# Fitting a helical minibinder to an anti-sigma factor antagonist

The site on this anti-sigma factor antagonist from Cytophagales posed a familiar chemical problem: exposed leucines, isoleucines and valines lay among serines and acidic side chains. A binder had to cover the greasy surface without stranding polar groups that would otherwise be hydrogen-bonded to water.

Target sequence: MVEISTKEEADYCLIEVNGEVDASSSIELDDAIKAALEKKLNLLIDLQKLDYISSAGLGVFISYLEEFKENERKMILFGLQPKVREVFEILGLQHIIKMVDTKSEGIDAV

Starting binder, a 69-residue design with three helices: MSEEEELDKEFERKMERIFDTLEEEVKKRENEKSLELIKRLRKAFEKRKSNDPEKRKKFVELMGRDEEQ

A model of the two together, with the target as the first chain:
């Protein structure tokens, strides 16, 4: 079960992900990221409450990297819990996805 | 086969399955650049010499759900 909320700020869109992103719920994550991209906003994604993510969910993040770059907007993830961060690092995702520790670091990187 | 060899085999199989799934997900969007990124991640993974059996074990345990229906 996942709860995804979106909040639009002046300089960025904030997506908060709470719970678990599996293959079916990755669609909700996809929809939220797509909406931010369509508004041409920089995007911060709060993963502090993300407990699990499937490979399908990881694929969603990867699939948007080039689109944000082409639109000259940033997609920045923050707050990964140690267990989930380890998955990202084993796959090498830290080398292609902008990941920071805190929301304030994410805002500074926008 | 030792327990360590079984863990390494399972880890490698899960990694291959994960990379396959990542490719499937980005192919849905017909984004060639994203597909190329995943192929580069796979190649970089194949070159890395894994060194920490405990991290492999935790990864296999956490990502076990990824293959279950």
């Amino acid at each position: 079960m996942v709860e995804i909320s979106t909040k639009e700020e002046a300089d960025y869109c904030l997506i908060e992900v709470n719970g678990e992103v599996d293959a079916s719920s990755s669609i909700e994550l996809d929809d939220a990221i797509k909406a931010a991209l369509e508004k041409k906003l920089n995007l911060l994604i709060d993963l502090q409450k993300l407990d699990y993510i499937s490979s399908a969910g990881l694929g969603v993040f990867i699939s948007y990297l080039e689109e944000f770059k082409e639109n000259e907007r940033k997609m920045i993830l923050f707050g990964l819990q140690p267990k989930v961060r380890e998955v990202f690092e084993i796959l090498g995702l830290q080398h292609i996805i902008k990941m920071v520790d805190t929301k304030s670091e994410g805002i500074d990187a926008v | 086969m030792s327990e360590e060899e079984e863990l390494d085999k399972e880890f490698e199989r899960k990694m291959e399955r994960i990379f396959d799934t990542l490719e499937e997900e980005v192919k849905k969007r017909e984004n060639e650049k994203s597909l190329e990124l995943i192929k580069r991640l796979r190649k970089a993974f194949e070159k890395r010499k894994s060194n920490d059996p405990e991290k492999r074990k935790k990864f296999v345990e956490l990502m076990g759900r990824d293959e279950e229906q």

All structures and outcomes here were predicted by a model, and none came from an experiment. Every substitution was made in the binder, and each step was built on the running best and compared with it.

## Step 1: L41I+L62W

Binder Leu41, in helix 2, lay against target Gly92 and Ile96, and Leu62, in helix 3, against target Tyr52. L41I+L62W was predicted to impair binding, so the starting design stayed.

Trp62 spread over target Tyr52, Ser54, Ser55, Leu58 and Val87 and hydrogen-bonded to the Ile53 backbone. However, Ile41 lost target Gly92, and binder Phe59 lost target Val87. The bulky indole may have disturbed its neighbours, or the branched isoleucine may have fitted poorly.

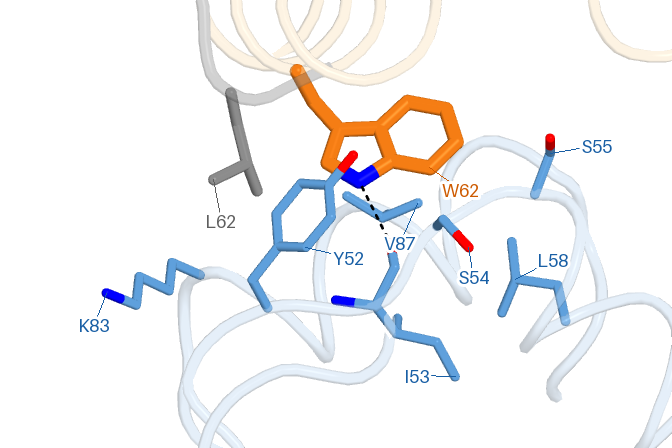
L62W near target Tyr52, Ser55 and Val87, with the old side chain gray, the new one orange and target residues blue. Here and below, any dashes link polar atoms that lie close in one sampled model; the text goes by what most predictions agree on, which may be fewer bonds.

## Step 2: L22I+N31L+R48E

Binder Leu22, in helix 1, met target Ser55, Leu58 and Ile62. Of the two loop residues, Asn31 grazed target Ser63 and Arg48 hydrogen-bonded to the backbone of target Ile90. When L22I+N31L+R48E was introduced, the predicted complex was far weaker, and the variant was dropped.

No reliable binding pose emerged, so contacts could not explain the loss. Glutamate cannot donate arginine's hydrogen bond, and isoleucine branches closer to the backbone than leucine, making both plausible suspects.

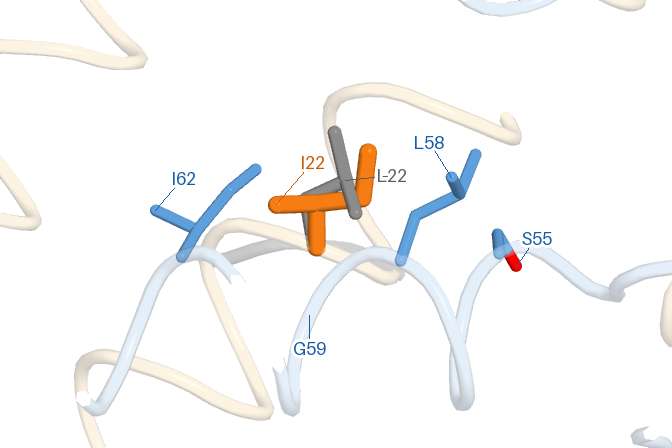
L22I with target Ser55, Leu58, Gly59 and Ile62.

## Step 3: K58R+L62F

In binder helix 3, Lys58 had no lasting target contact and Leu62 touched only target Tyr52. In the computational screen, K58R+L62F was predicted to strengthen binding, and it became the running best.

Arg58 formed a salt bridge with target Glu86. Phe62 kept target Tyr52 and added Lys83, Val84 and Val87. The ring likely filled a hydrophobic hollow better than leucine had, though the salt bridge may share the credit.

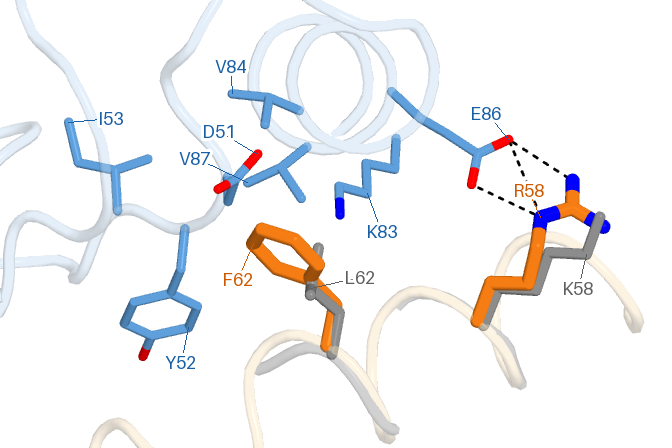
L62F and K58R with target Tyr52, Lys83, Val84, Glu86 and Val87.

## Step 4: K33H+D66H

Binder Lys33, in helix 2, formed salt bridges with target Glu66 and Glu70. Asp66, in helix 3, hydrogen-bonded to target Ser55 at both side chain and backbone, and through its own backbone to target Tyr52. In the K33H+D66H variant, predicted recognition of the target was poorer, and neither change was kept.

His33 hydrogen-bonded to target Glu66 without the salt bridges, while His66 merely rested on target Tyr52. A mostly neutral imidazole was probably a poor replacement for either charged group.

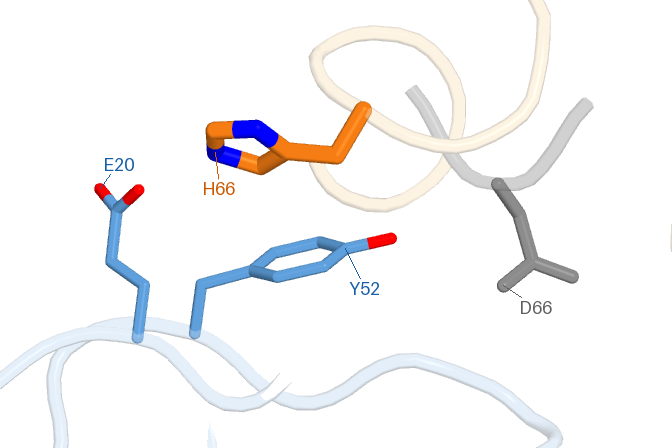
D66H with target Glu20 and Tyr52, the old binder laid onto the new pose.

## Step 5: M15L+R29M

In binder helix 1, Met15 touched target Ile90 and Leu91. Arg29 paired with target Asp30 and hydrogen-bonded to target Ser63 and Tyr64. M15L+R29M was flagged by the model as probably indistinguishable from the running best, which stayed.

Leu15 only brushed target Leu91. Met29 lay along target Ser63, Tyr64 and Glu67, and binder Asn31 gained a hydrogen bond to that glutamate. These contacts may have offset the lost salt bridge.

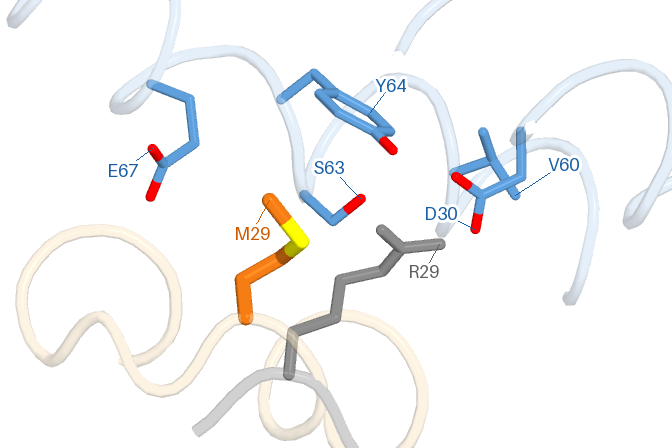
R29M with target Asp30, Ser63, Tyr64 and Glu67.

## Step 6: L22V+E25Q

Binder Leu22 covered target Ser55, Leu58 and Ile62, and Glu25, a turn further along, touched target Ala56. Predicted binding after L22V+E25Q was reduced, and the pair was discarded.

Gln25 hydrogen-bonded to the target backbone at Ala56 and Val60. Val22 met target Gly59 and Ile62 but no longer reached Ser55 or Leu58. Shortening this hydrophobic side chain probably cost more than the new hydrogen bonds returned.

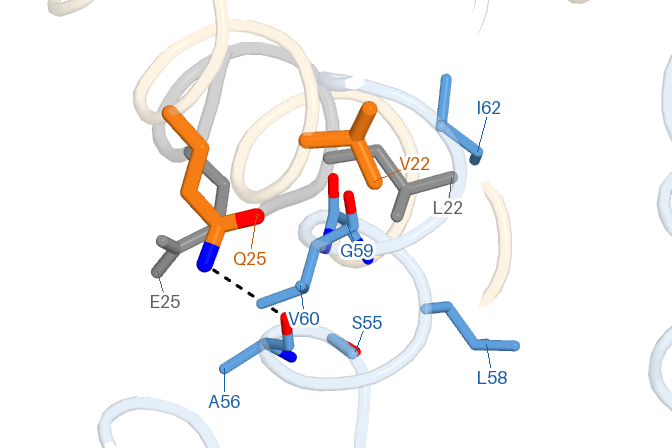
L22V and E25Q with target Ala56, Leu58, Gly59, Val60 and Ile62.

## Step 7: E25L+R29Q+F59V

Binder Glu25 touched target Ala56, Arg29 bonded to target Asp30, Ser63 and Tyr64, and Phe59, in helix 3, covered target Val87 and Ile90. E25L+R29Q+F59V made little difference to predicted binding and was not adopted.

Leu25 lay over target Ala56 and Gly59, Gln29 scarcely reached target Ser63, and Val59 met target Glu86 and Ile90. Binder Lys55 gained a salt bridge to target Glu89. Gains and losses may have cancelled, but Arg29 again looked replaceable by a neutral residue.

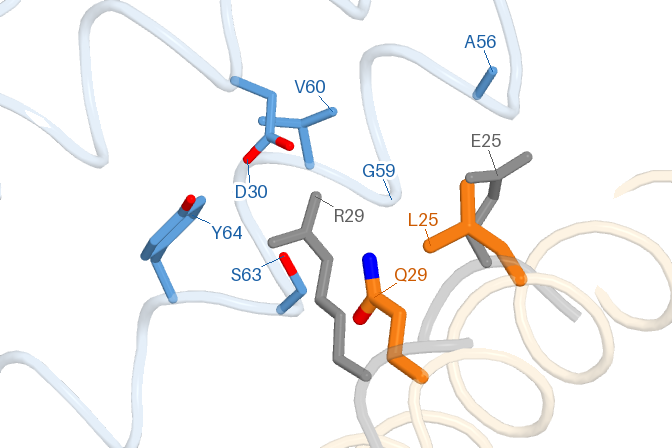
R29Q and E25L with target Asp30, Ala56, Gly59, Ser63 and Tyr64.

## Step 8: L22Q+D66N

Binder Leu22 sat on target Ser55, Leu58 and Ile62, and Asp66 hydrogen-bonded to target Tyr52 and Ser55. With L22Q+D66N, the modelled complex was much weaker, so the running best stood.

Gln22 made only glancing contacts, and Asn66 touched target Tyr52 without those hydrogen bonds. An amide is costly to bury against hydrocarbon and accepts hydrogen bonds less well than a carboxylate, so both changes could have hurt.

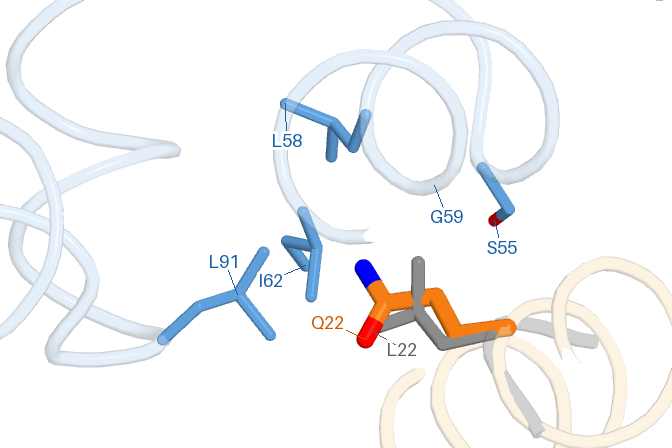
L22Q with target Ser55, Leu58, Ile62 and Leu91.

## Step 9: V26L+N31K

Binder Val26, in helix 1, touched target Ser63, while Asn31, in the following loop, skimmed target Ser63 and Glu66. V26L+N31K was predicted to strengthen binding and became the running best.

Leu26 extended to target Ile62, and Lys31 formed a salt bridge with target Glu67. The backbone of binder Glu32, Lys33 and Ser34 now hydrogen-bonded to target Glu66. Amide groups at the start of a helix suit a carboxylate well, so this arrangement may have helped alongside the new side chains.

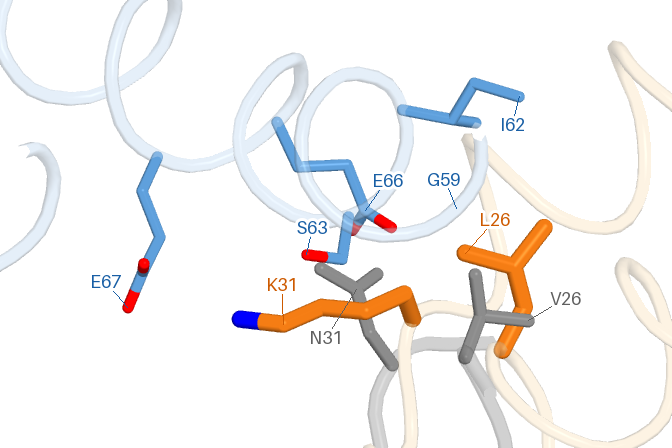
V26L and N31K with target Ile62, Ser63, Glu66 and Glu67.

## Step 10: T21N+E30G

Binder Thr21, in helix 1, rested on target Ser55, and the loop residue Glu30 had no regular partner. In the T21N+E30G variant, predicted recognition was intact but no better, so it was set aside.

Asn21 hydrogen-bonded to target Ser55, and Gly30 stayed clear of the target. The new bond probably just replaced one with water.

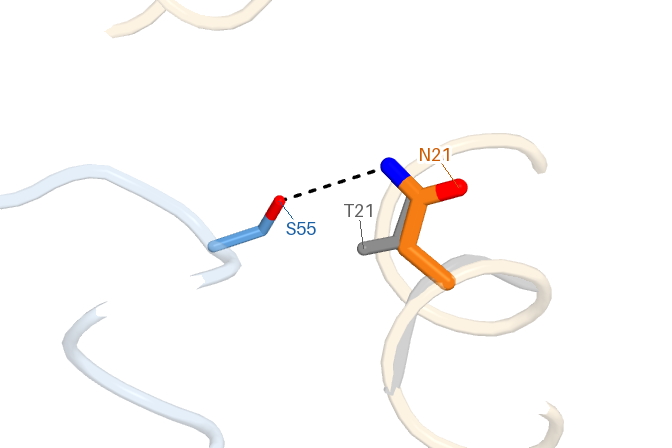
T21N with target Ser55.

## Step 11: F19I+L37R

Binder Phe19, in helix 1, contacted target Leu91, and Leu37, in helix 2, contacted target Ile96. The model flagged F19I+L37R as probably far looser than the running best, and it was dropped.

Ile19 lost touch with the target. Arg37 kept target Ile96 but brought its positive charge near target Lys69. Binder Leu41 also lost target Leu93 and Ile96, suggesting that hydrophobic packing had loosened more widely, perhaps with repulsion adding to the cost.

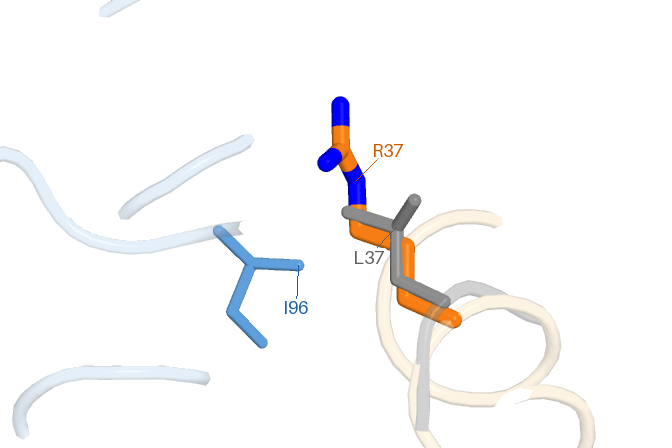
L37R with target Ile96.

## Step 12: F19L+M63R

Binder Phe19 met target Leu91, and Met63, in helix 3, met target Val87. Predicted binding after F19L+M63R was sharply reduced, and neither change was retained.

Arg63 kept target Val87 and hydrogen-bonded to target Ser55 and the Ile53 backbone, but Leu19 made no lasting contact. Both smaller replacements for Phe19 had now lost target Leu91, suggesting that the ring's reach mattered. Burying the arginine's charge could also have been costly.

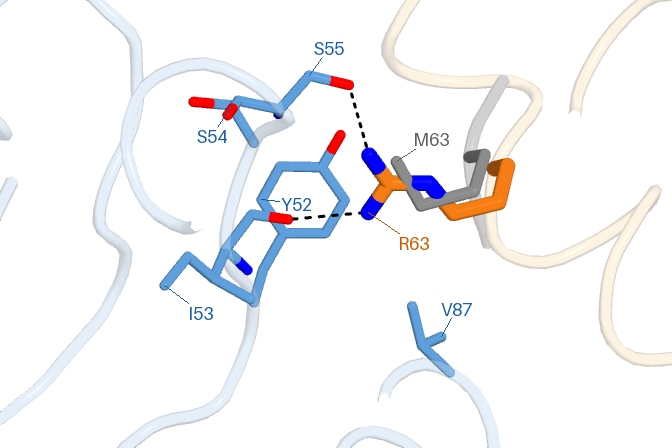
M63R with target Ile53, Ser55 and Val87.

## Step 13: M15A+E23I+E25I

In binder helix 1, Met15 touched target Ile90 and Leu91, while Glu23 and, by now, Glu25 had no consistent contact. M15A+E23I+E25I was predicted to improve binding, and all three were carried forward.

Ile25 settled on target Gly59, whose lack of a side chain leaves room for a hydrophobic neighbour. Ala15 and Ile23 stayed off the target, and binder Phe59 picked up target Leu91. Removing two negative charges may also have helped near an acidic surface, though no single change could be credited.

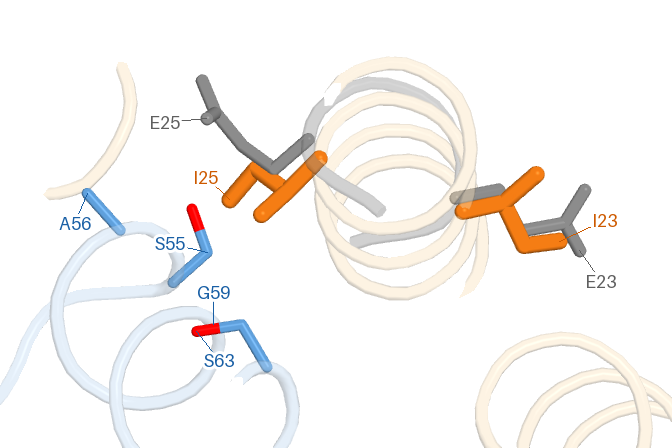
E25I and E23I with target Ser55, Ala56, Gly59 and Ser63.

## Step 14: I25P+L26F+S34Y

Binder Ile25 covered target Gly59, and Leu26 covered target Ile62 and Ser63. Ser34, in helix 2, hydrogen-bonded to target Glu66 through side chain and backbone. Once I25P+L26F+S34Y was introduced, the computed complex was far weaker, and the variant was discarded.

The model could not place this binder with confidence. Proline may have distorted helix 1, and the two aromatic rings may have crowded a close-fitting region.

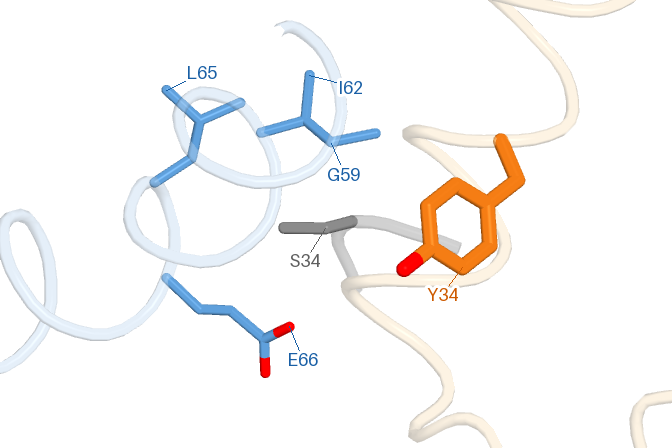
S34Y with target Ile62, Leu65 and Glu66, the variant laid onto the earlier design's pose.

## Step 15: K14V+K33R

Binder Lys14, in helix 1, had no stable target contact. Lys33 lay against target Glu66 and bonded to it through the backbone. K14V+K33R was predicted to leave binding essentially unchanged and was not kept.

Val14 remained off the interface, and Arg33 reproduced the lysine's contacts, as might be expected when the charge is conserved and the hydrogen bond comes from the main chain.

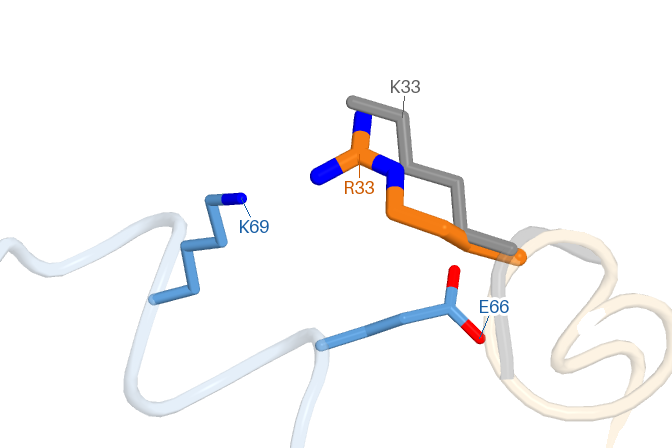
K33R with target Glu66 and Lys69.

## Step 16: L26F+F59R+D66L

Binder Leu26 touched target Ile62 and Ser63, Phe59 covered target Val87, Ile90 and Leu91, and Asp66 bonded to target Tyr52 and Ser55. In the L26F+F59R+D66L variant, predicted recognition was much poorer, so the running best remained.

The binder shifted on the target. Phe26 met target Gly59 and Ile62, but Arg59 and Leu66 disengaged, and binder Leu22 lost target Leu58 and Ile62. Putting charge on a greasy patch and hydrocarbon on a polar one probably unseated helix 3.

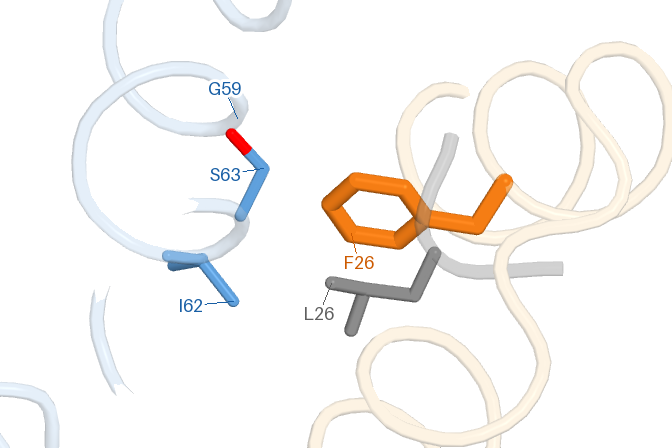
L26F with target Gly59, Ile62 and Ser63.

## Step 17: R29E+L41Y

Binder Arg29 bonded to target Asp30, Ser63 and Tyr64, and Leu41 nestled against target Gly92, Leu93 and Ile96. R29E+L41Y was flagged by the model as probably much looser than the running best and was dropped.

Glu29 hardly met target Ser63, while Tyr41 touched target His95 and Ile96, leaving Gly92 and Leu93. Neutral residues had been tolerated at position 29, so the likely causes were repulsion from target Asp30, a poorly fitting tyrosine, or both.

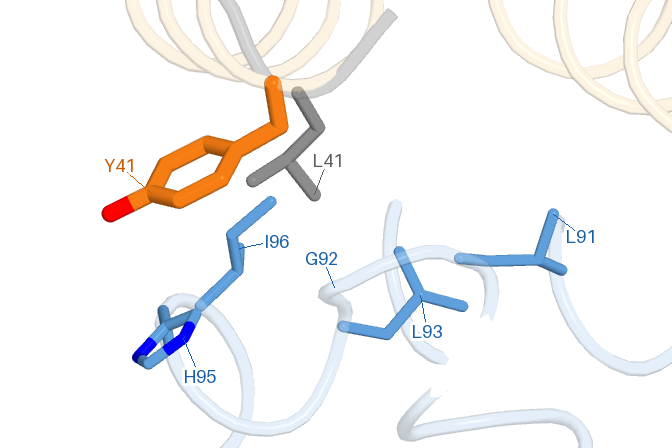
L41Y with target Gly92, Leu93, His95 and Ile96.

## Step 18: L37K+A44K

In binder helix 2, Leu37 touched target Ile96 and Ala44 had no persistent contact. Predicted binding after L37K+A44K was about the same, and the running best stayed.

Lys37 still met target Ile96, presumably through its aliphatic stem, and Lys44 found no partner. This tolerance of positive charge pointed towards F19I as the larger problem in step 11, although arginine and lysine need not behave alike.

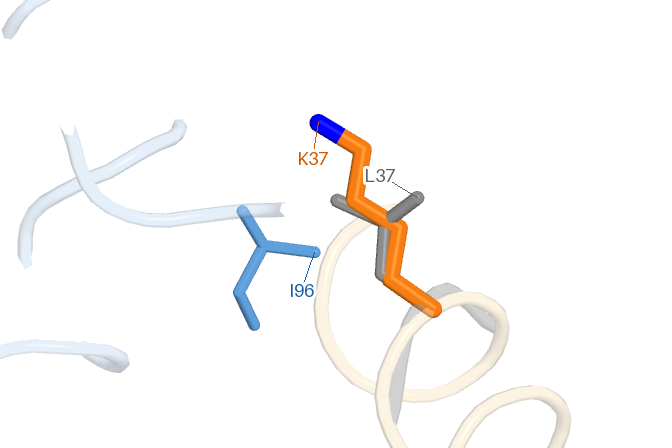
L37K with target Ile96.

## Step 19: E32R+F45L

Also in binder helix 2, Glu32 bonded through its backbone to target Glu66, and Phe45 just grazed target Ile90. E32R+F45L made no appreciable difference to predicted binding and was not adopted.

Arg32 and Leu45 kept the same contacts. The charge reversal likely mattered little because position 32 engaged the target through its main chain.

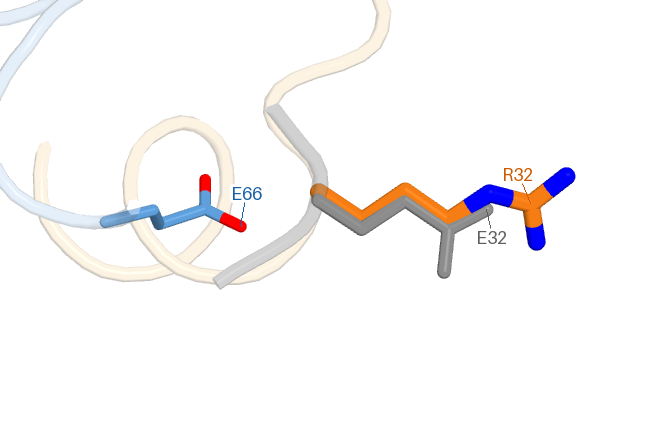
E32R with target Glu66.

## What this target wants from a binder

The overall best was the design from step 13, carrying M15A+E23I+E25I+V26L+N31K+K58R+L62F. It was predicted to bind far better than the start, with a confidently modelled interface.

Final binder: MSEEEELDKEFERKAERIFDTLIEILKKREKEKSLELIKRLRKAFEKRKSNDPEKRKRFVEFMGRDEEQ

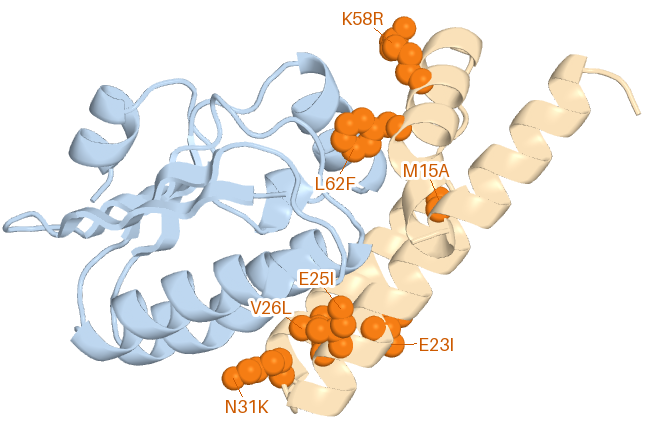
The whole final complex, with the target pale blue, the binder pale orange and side chains that differ from the start as orange spheres.

Substitutions always came in groups, so preferences at single positions remain inferences. The predictions favored a broad hydrophobic face. On the binder, that meant Phe19 on target Leu91, Leu22 on target Leu58 and Ile62, Ile25 over target Gly59, Leu26 on target Ile62, and Leu41 against target Gly92, Leu93 and Ile96. Helix 3 added Phe62 between target Tyr52 and Val87, and a nonpolar residue at position 59 on target Ile90.

Around that face, they favored binder Asp66 bonded to target Ser55, Arg58 paired with target Glu86, Lys31 paired with target Glu67, and the start of helix 2 offering its backbone to target Glu66. Binder position 29 accepted arginine or a neutral residue, and positions 32 and 37 tolerated changes of charge.

The predictions argued against shrinking binder Phe19, replacing Leu22, Leu41 or Asp66, or putting proline in helix 1. Variants with phenylalanine at binder position 26, an acid at 29, or arginine at 59 or 63 also fared badly. Extra hydrogen bonds did not rescue designs that had lost hydrophobic packing, so the predictions favored securing that fit first and matching charges around it.